The starting design is a nanobody set against a largely helical face of a bacterial HEPN domain-containing protein.

Target sequence: MNPESHRRVAERIERSLAVCRDDDWEMQIEAAMLAGTHWANYALHRHGVSEHGADIVHTSMLVVNTLRKYSIVEPDVLRALGEIEELRPLFVRGDVEGGRAAARHALTLLQQIGERARRAG

Starting nanobody: EVQLVESGGGLVKPGGSLRLSCAASGFTVSTSAMAWFRQAPGKEREFVSKIYSIGYLRYADSVKGRFTISRDNAKNSLYLQMNSLRAEDTAVYYCARDFFPGFPGLMIWGQGTLVTVSS

A model of the two together, with the target as the first chain:
């Protein structure tokens, strides 16, 4: 997917997040993960380290050598994206207490990802 | 530069206790995902315990109720309190930072500290 398409989808998801309620934490975390993944791909394409046909689909599927390559240019974006992913087994697929705070954290991470990704290239 | 330095390993009798420390530099432990792993001779490195960035704790089944992970913001350190030690707990223990949480297998490792549980 080309960089502009990633940006458009990420921004559309972020507009949808603006109408979520505080007690919709599963959906907020999932949307933050989806938008954050689009921003990460945007940044990596803008840096020229990933082909437009080689998008990150899910962080767990990334080969370690590819992760190391990408982390040279956007270590903070990848770290923030991975932190959002770690919330999912706890607060989306699991029943750990604290979903509201976890979702607020995920949204802060998404904001950081978007800010950094917009500066890429 | 990120560095992790383990200490507190040694020889202890079965049923004894030991506290491992991991001094960190180059990043803030209190807001990082941190873990303990161990490796017995001839075996693969195995998970022991993790503290998530948000403070949630996880333990391998083999150590639940006996081991406690914690961190100290003032000392920028990670700890593993090990109680009711058994011979099968003998291993080199590694402090690790989960540098990209949610991604496969990219850890920053310390040098390790040896724990021997023997009569």
């Amino acid at each position: 997917m080309n960089p502009e398409s990633h940006r458009r989808v990420a921004e559309r998801i972020e507009r949808s997040l603006a109408v979520c309620r505080d007690d919709d934490w599963e959906m907020q975390i999932e949307a933050a993960m989806l938008a954050g993944t689009h921003w990460a791909n945007y940044a990596l394409h803008r840096h020229g380290v990933s082909e437009h046909g080689a998008d990150i689909v899910h962080t767990s599927m990334l080969v370690v050598n590819t992760l190391r390559k990408y982390s040279i240019v956007e270590p903070d974006v990848l770290r923030a994206l991975g932190e959002i992913e770690e919330l999912r087994p706890l607060f989306v697929r699991g029943d750990v207490e604290g979903g509201r705070a976890a979702a607020r954290h995920a949204l802060t991470l998404l904001q950081q990802i978007g800010e950094r990704a917009r500066r890429a290239g | 530069e990120v560095q992790l330095v383990e200490s507190g390993g040694g020889l202890v009798k079965p049923g004894g206790s030991l506290r491992l420390s991991c001094a960190a530099s180059g990043f803030t432990v209190s807001t990082s995902a941190m873990a303990w792993f161990r490796q017995a001779p001839g075996k693969e490195r195995e998970f022991v315990s993790k503290i998530y960035s948000i403070g949630y704790l996880r333990y391998a089944d083999s150590v639940k109720g006996r081991f406690t992970i914690s961190r100290d913001n003032a000392k920028n350190s990670l700890y593993l309190q090990m109680n009711s030690l058994r011979a099968e707990d003998t291993a080199v223990y590694y402090c690790a930072r989960d540098f990209f949480p949610g991604f496969p297998g990219l850890m920053i490792w310390g040098q390790g500290t040896l724990v021997t549980v023997s009569s």

All structures and outcomes here are computed predictions, not laboratory measurements. Residues are numbered sequentially along each chain, without an antibody scheme.

Two binder loops form the interface. In CDR2, K50 makes a salt bridge with target E86, while Y52, I54 and Y56 cover a patch around target L87, L90 and F91. In CDR3, F100 and F103 lie against target L67 and L78, and P101 rests on target E86. Binder R97 and D98 sit near like charges, target R79 and E86 respectively. Each mutant is compared with its parent, the best design so far.

Problem: What follows from Y to W at position 56 together with F to W at position 103?

Solution: A large predicted loss. In the parent, Y56 lies against target L90 and V96, and F103 against target T59, L62, L67, L78 and G82. The mutant cannot be placed reliably. A bulkier ring may not fit, but neither mutation can be blamed separately.

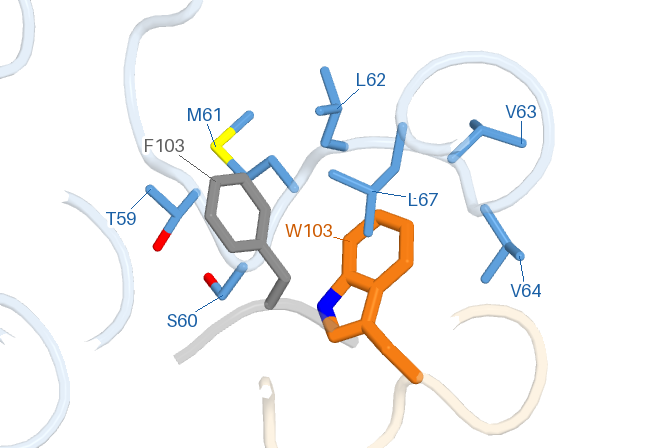
F to W at position 103 on the parent's pose, with the old side chain gray, the new one orange, and target residues including T59, L62 and L67 blue. These views use one predicted model apiece and draw its polar contacts as dashes; only those that persist from model to model count as bonds in the text.

Problem: How does F to T at position 103 fare?

Solution: It is predicted to be harmless, but without a gain the parent stays. Of the ring's target partners, the small threonine keeps only L67. Binder F100 leaves target R79 and takes over target T59 and G82, which may compensate.

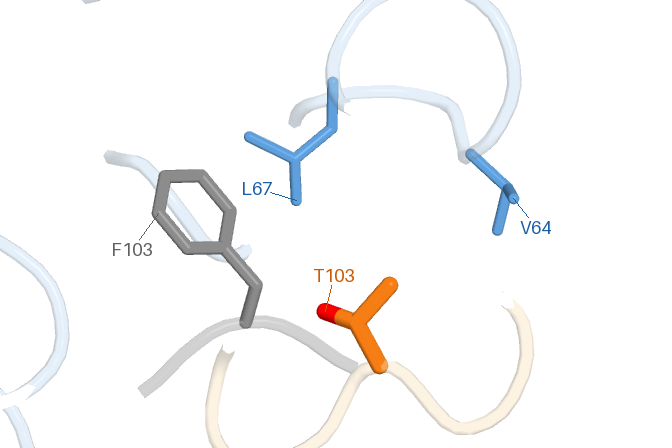
F to T at position 103, beside target V64 and L67.

Problem: What does P to N at position 104, in CDR3, do?

Solution: Predicted binding is essentially unchanged, and the mutation is not kept. Proline rests on target S60, whereas asparagine only grazes target T59, S60, L62 and V64. Neither that packing nor proline's rigidity seems essential here.

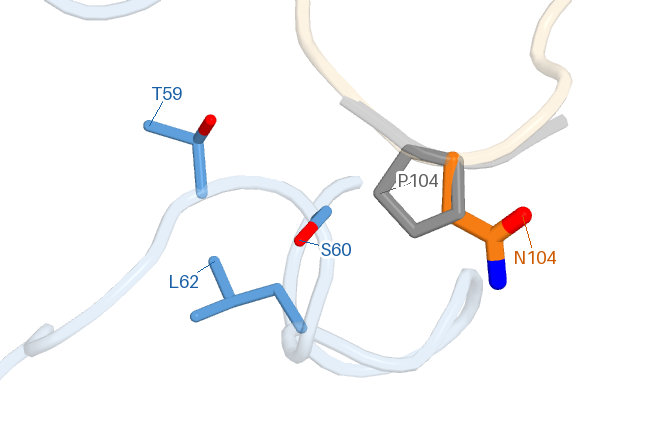
P to N at position 104, near target T59, S60 and L62.

Problem: Y to F at position 56 removes a hydroxyl. What is the effect?

Solution: The predicted effect is about neutral, so the parent stands. The ring keeps target L90 and trades target V96 for L87 and F91, while binder I54 loses target F91. Binder Y52 and the G102 backbone gain hydrogen bonds to target E86, and binder R58 reaches target L90. Added contacts need not add up to a better design.

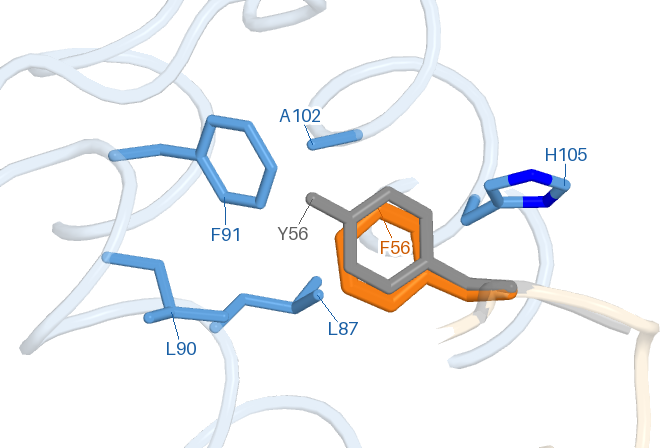
Y to F at position 56, with target L87, L90 and F91.

Problem: What happens with F to L at position 103?

Solution: Predicted binding is reduced. The aromatic ring spanned the patch around target L62, L67 and L78, and with leucine no dependable binding mode emerges. Since the smaller threonine is tolerated, lost bulk alone cannot explain this.

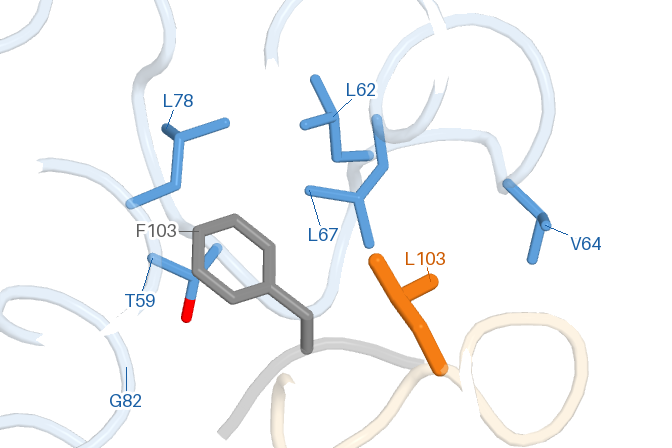
F to L at position 103, overlaid near target L62, L67 and L78.

Problem: Consider S to Y at position 53 with G to I at position 105. How does the interface respond?

Solution: The modelled interface deteriorates. In the parent, S53 only brushes target E83, and G105 just reaches target V64. The mutant's placement is uncertain. Either site may lack room for a large side chain, or CDR3 may need glycine's flexibility.

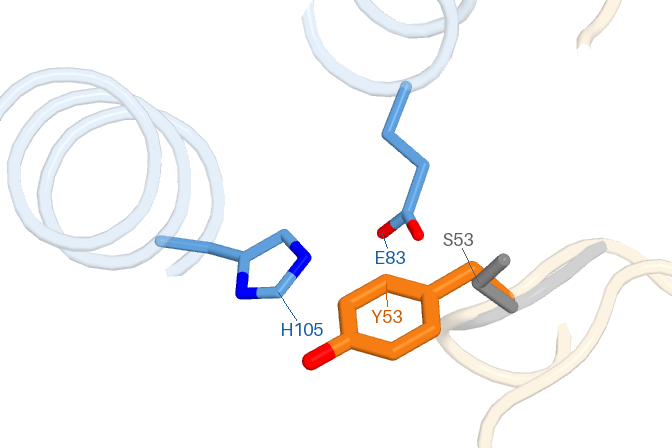
S to Y at position 53, overlaid near target E83 and H105.

Problem: What comes of pairing Y to F at position 52 with F to P at position 103?

Solution: The predicted effect is strongly negative, with no trustworthy arrangement of the complex. Binder Y52, against target E86 and L90, loses its hydroxyl, while proline removes the ring beside target L67 and L78 and constrains the backbone. Either could be responsible.

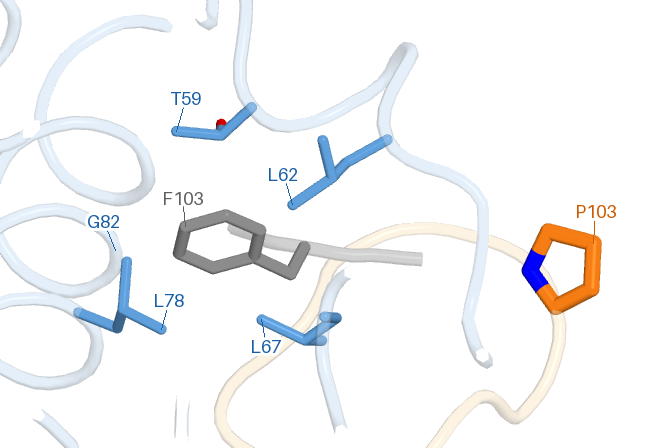
F to P at position 103, overlaid near target T59, L67 and L78.

Problem: Where does F to S at position 103 leave the design?

Solution: Predicted binding is about unchanged, and the parent is retained. Serine merely skims target T59 and L67, and binder F100 again exchanges target R79 for T59 and G82. That ring appears able to cover for a small polar residue at 103, though the contacts do not explain why leucine fares worse.

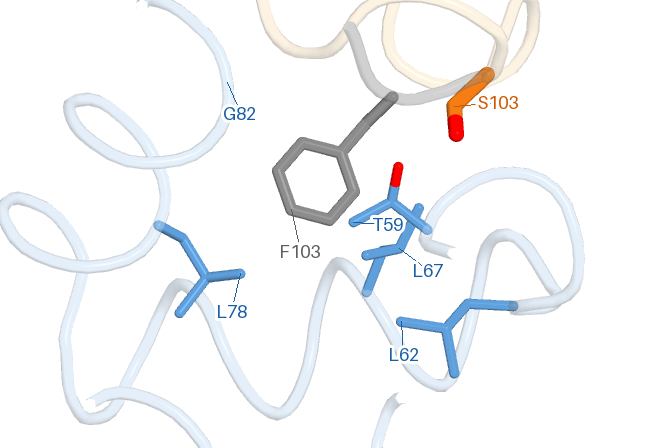
F to S at position 103, beside target T59, L67 and G82.

Problem: A mutant combines A to I at position 33, in CDR1, with I to L at position 54. How does it compare?

Solution: The modelled interface improves, and this mutant becomes the parent. Alanine hardly reached target E86, whereas the longer I33 lies against target E83. Residue 54 moves from target L87, F91 and H105 to H105, T108 and L109, a helical surface suited to an aliphatic side chain. The whole binder shifts: Y52 exchanges target L90 for E83 and hydrogen-bonds to target E86, while Y56 leaves target L90 and V96 and gains target A102. The new seating may explain the gain, but neither mutation earns the credit alone.

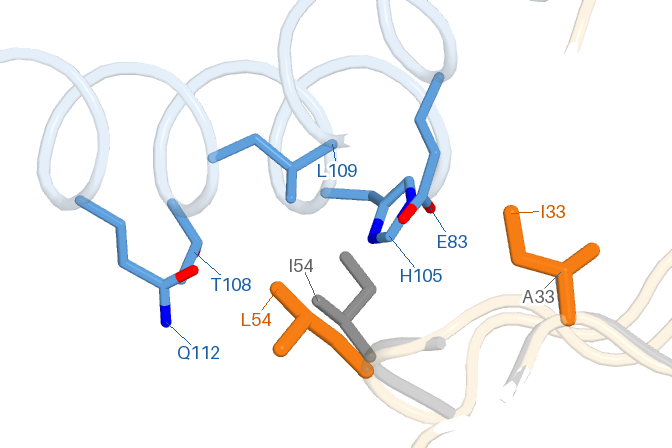
I to L at position 54 and A to I at position 33, with target E83, H105, T108 and L109.

Problem: What is the effect of P to A at position 101, in CDR3?

Solution: It is predicted to be very harmful. Proline now sits against target G82 and E83, where glycine's lack of a side chain allows a close approach to the helix. With alanine, the binder finds no convincing position. The ring probably both fills this shallow spot and shapes the loop.

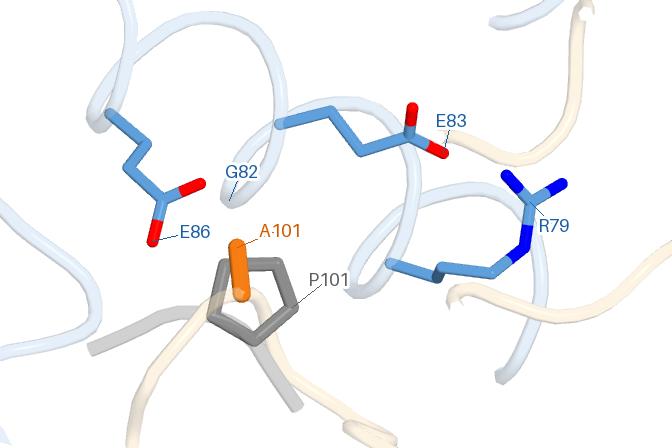
P to A at position 101, facing target G82, E83 and E86.

Problem: How do Y to V at position 56 and L to Y at position 106 perform together?

Solution: Predicted binding is greatly reduced, and the docking is unresolved. The parent's Y56 contacts target F91, A101, A102 and H105, while its L106 only grazes target L67. Valine may be too short or tyrosine too bulky; the pair cannot distinguish these explanations.

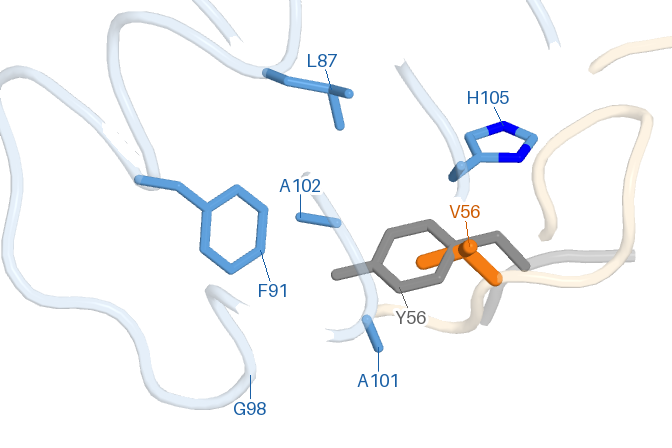
Y to V at position 56, near target F91, A101, A102 and H105.

Problem: What results from Y to H at position 52?

Solution: The modelled interface deteriorates sharply, leaving no reliable geometry. Tyrosine lies along target E83 and E86 and hydrogen-bonds to the latter. Histidine can also donate a hydrogen bond, but is probably too short to reproduce this arrangement.

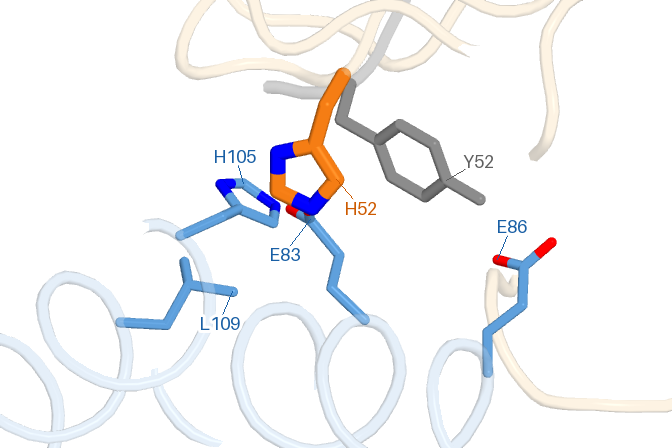
Y to H at position 52, overlaid near target E83 and E86.

Problem: How does the design take P to S at position 101?

Solution: The predicted loss is large, and the binder's placement becomes doubtful. Serine offers a hydroxyl but, like alanine, lacks the ring that meets target G82 and E83. Polarity seems no substitute for that shape.

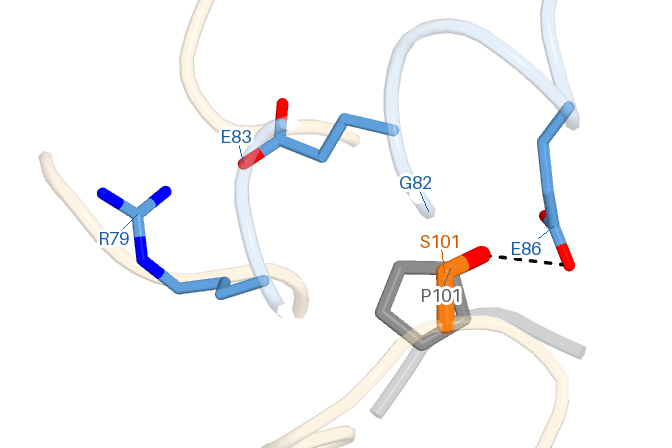
P to S at position 101, with target R79, G82, E83 and E86.

Problem: What about N in the same place, P to N at position 101?

Solution: The predicted effect is again strongly negative, with no credible complex. Asparagine often suits turns, but its polar amide and freer backbone are probably a poor replacement for proline against target G82 and E83.

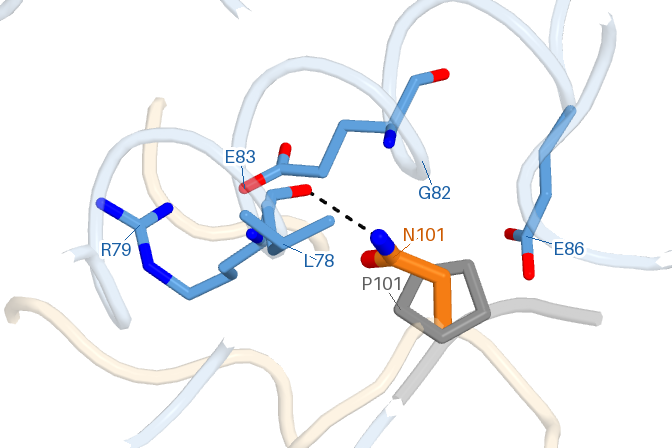
P to N at position 101, beside target L78, G82 and E83.

Problem: P to W at position 101 introduces an aromatic side chain. What happens?

Solution: Predicted binding is much reduced, and no new contacts can be assigned with confidence. Small, polar and large replacements all fall short opposite target G82 and E83, which points to a need for proline's particular geometry.

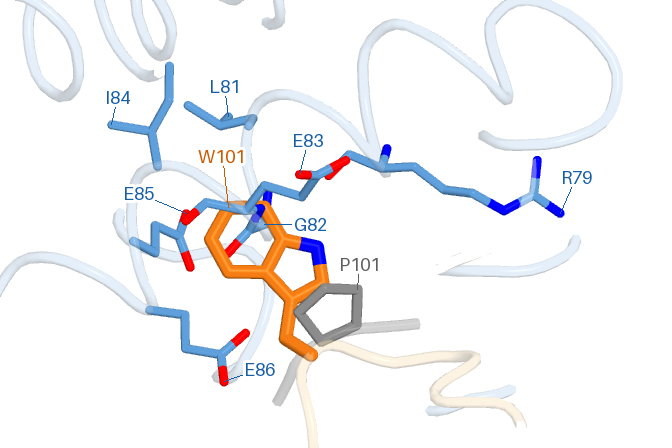
P to W at position 101, overlaid near target G82, E83 and E86.

Problem: What is the outcome of F to M at position 100 plus P to E at position 101?

Solution: The pair is predicted to be very harmful and yields no settled binding mode. It removes the F100 ring from target T59, L67, L78 and R79, and replaces the proline on target G82 and E83 with an acid. Repulsion from target E83 and E86 is plausible, but losing proline may suffice, so methionine cannot be judged.

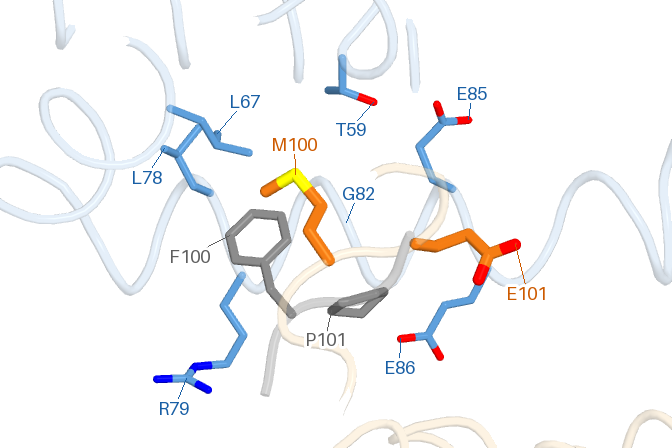
F to M at position 100 and P to E at position 101, with target L67, L78, G82 and E86.

Problem: Y to R at position 52 and Y to K at position 56 add positive charge. With what result?

Solution: A large predicted loss, with the binder's orientation left unclear. Arginine might pair with target E83 or E86, but it displaces a tyrosine already fitted to both. Lysine brings a charge to the mostly nonpolar target patch of F91, A101, A102 and H105. Either mutation could be costly.

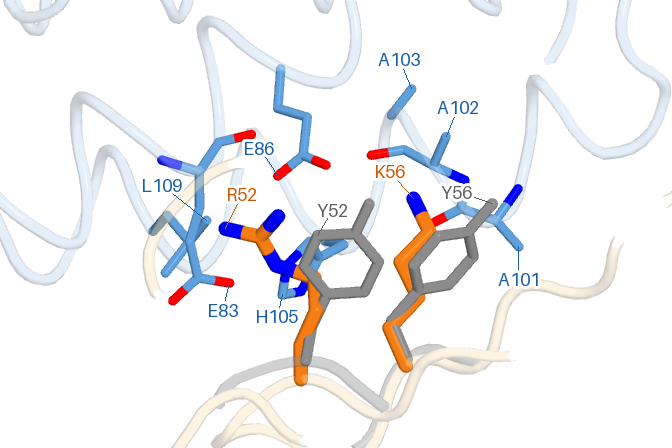
Y to K at position 56 and Y to R at position 52, overlaid near target E83, E86, A102 and H105.

Problem: How does F to L at position 99, in CDR3, compare with the parent?

Solution: It is predicted to be helpful and is carried forward. Both side chains make only glancing contact with target R79, so direct contacts do not explain the gain. Binder I33 now meets target R79, and binder L54 reaches target Q112, suggesting an indirect adjustment of the fit.

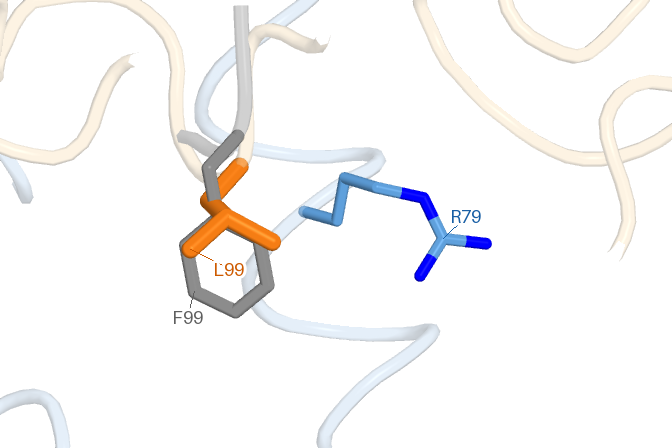
F to L at position 99, next to target R79.

Problem: What does Y to L at position 56 do?

Solution: Predicted binding is improved, and the mutation is kept. Leucine contacts target A101, A102 and H105, just as tyrosine does in the parent. Binder Y52 gains target L87 and the binder's S53 backbone hydrogen-bonds to target E83, while I33 and L54 give up target R79 and Q112 respectively. A more compact nonpolar side chain may let CDR2 settle better against the helices.

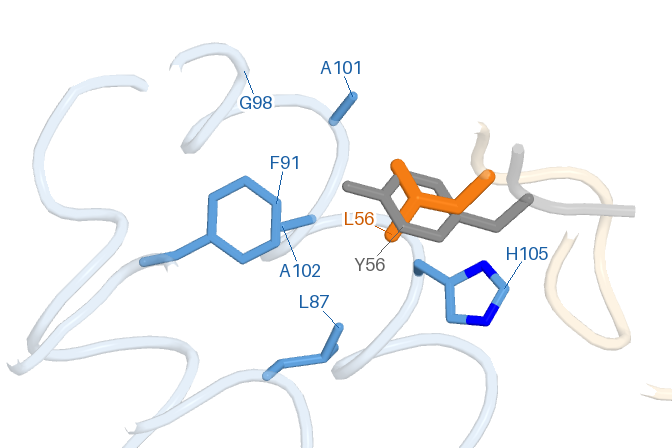
Y to L at position 56, among target A101, A102 and H105.

The best design overall carries I33, L54, L56 and L99. It shows a large predicted gain over the start, and its interface is modelled with confidence.

Final nanobody: EVQLVESGGGLVKPGGSLRLSCAASGFTVSTSIMAWFRQAPGKEREFVSKIYSLGLLRYADSVKGRFTISRDNAKNSLYLQMNSLRAEDTAVYYCARDLFPGFPGLMIWGQGTLVTVSS

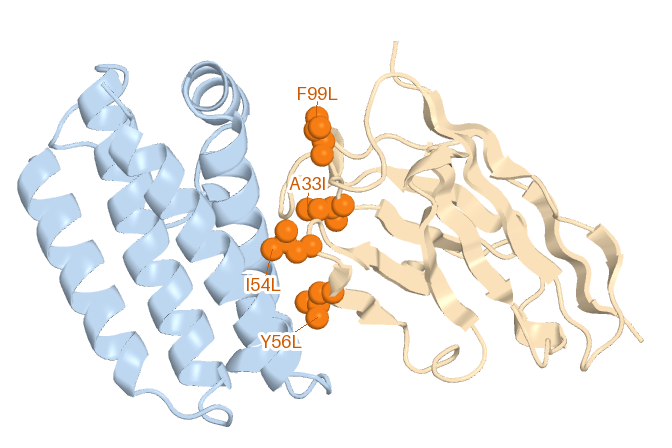
The whole final complex, with the target pale blue, the binder pale orange and the side chains that differ from the start as orange spheres.

The predictions favor a binder centred on the target helix bearing G82, E83 and E86. Proline at binder position 101 has the strongest support, since every replacement tried brings a large predicted loss. Tyrosine at 52 supplies both packing and a hydrogen bond to target E86. Binder K50 adds a salt bridge to the same residue, though it is never varied, and binder S53 hydrogen-bonds to target E83.

On either side, the predictions favor nonpolar contacts. Binder L54 and L56 cover the target helix from A101 to L109, with L54 supported only in combination with I33. Binder F100 and F103 cover the region around target T59 and L67, and leucine is preferred to phenylalanine at the peripheral position 99. There is some latitude at 103, which accepts serine or threonine, and at 104, which accepts asparagine, at least in the starting design.

The predictions argue against replacing P101, against histidine at 52 and against leucine at 103. Added bulk at 53 and 105 and positive charge at 52 and 56 are also disfavored, although those warnings rest on paired mutations.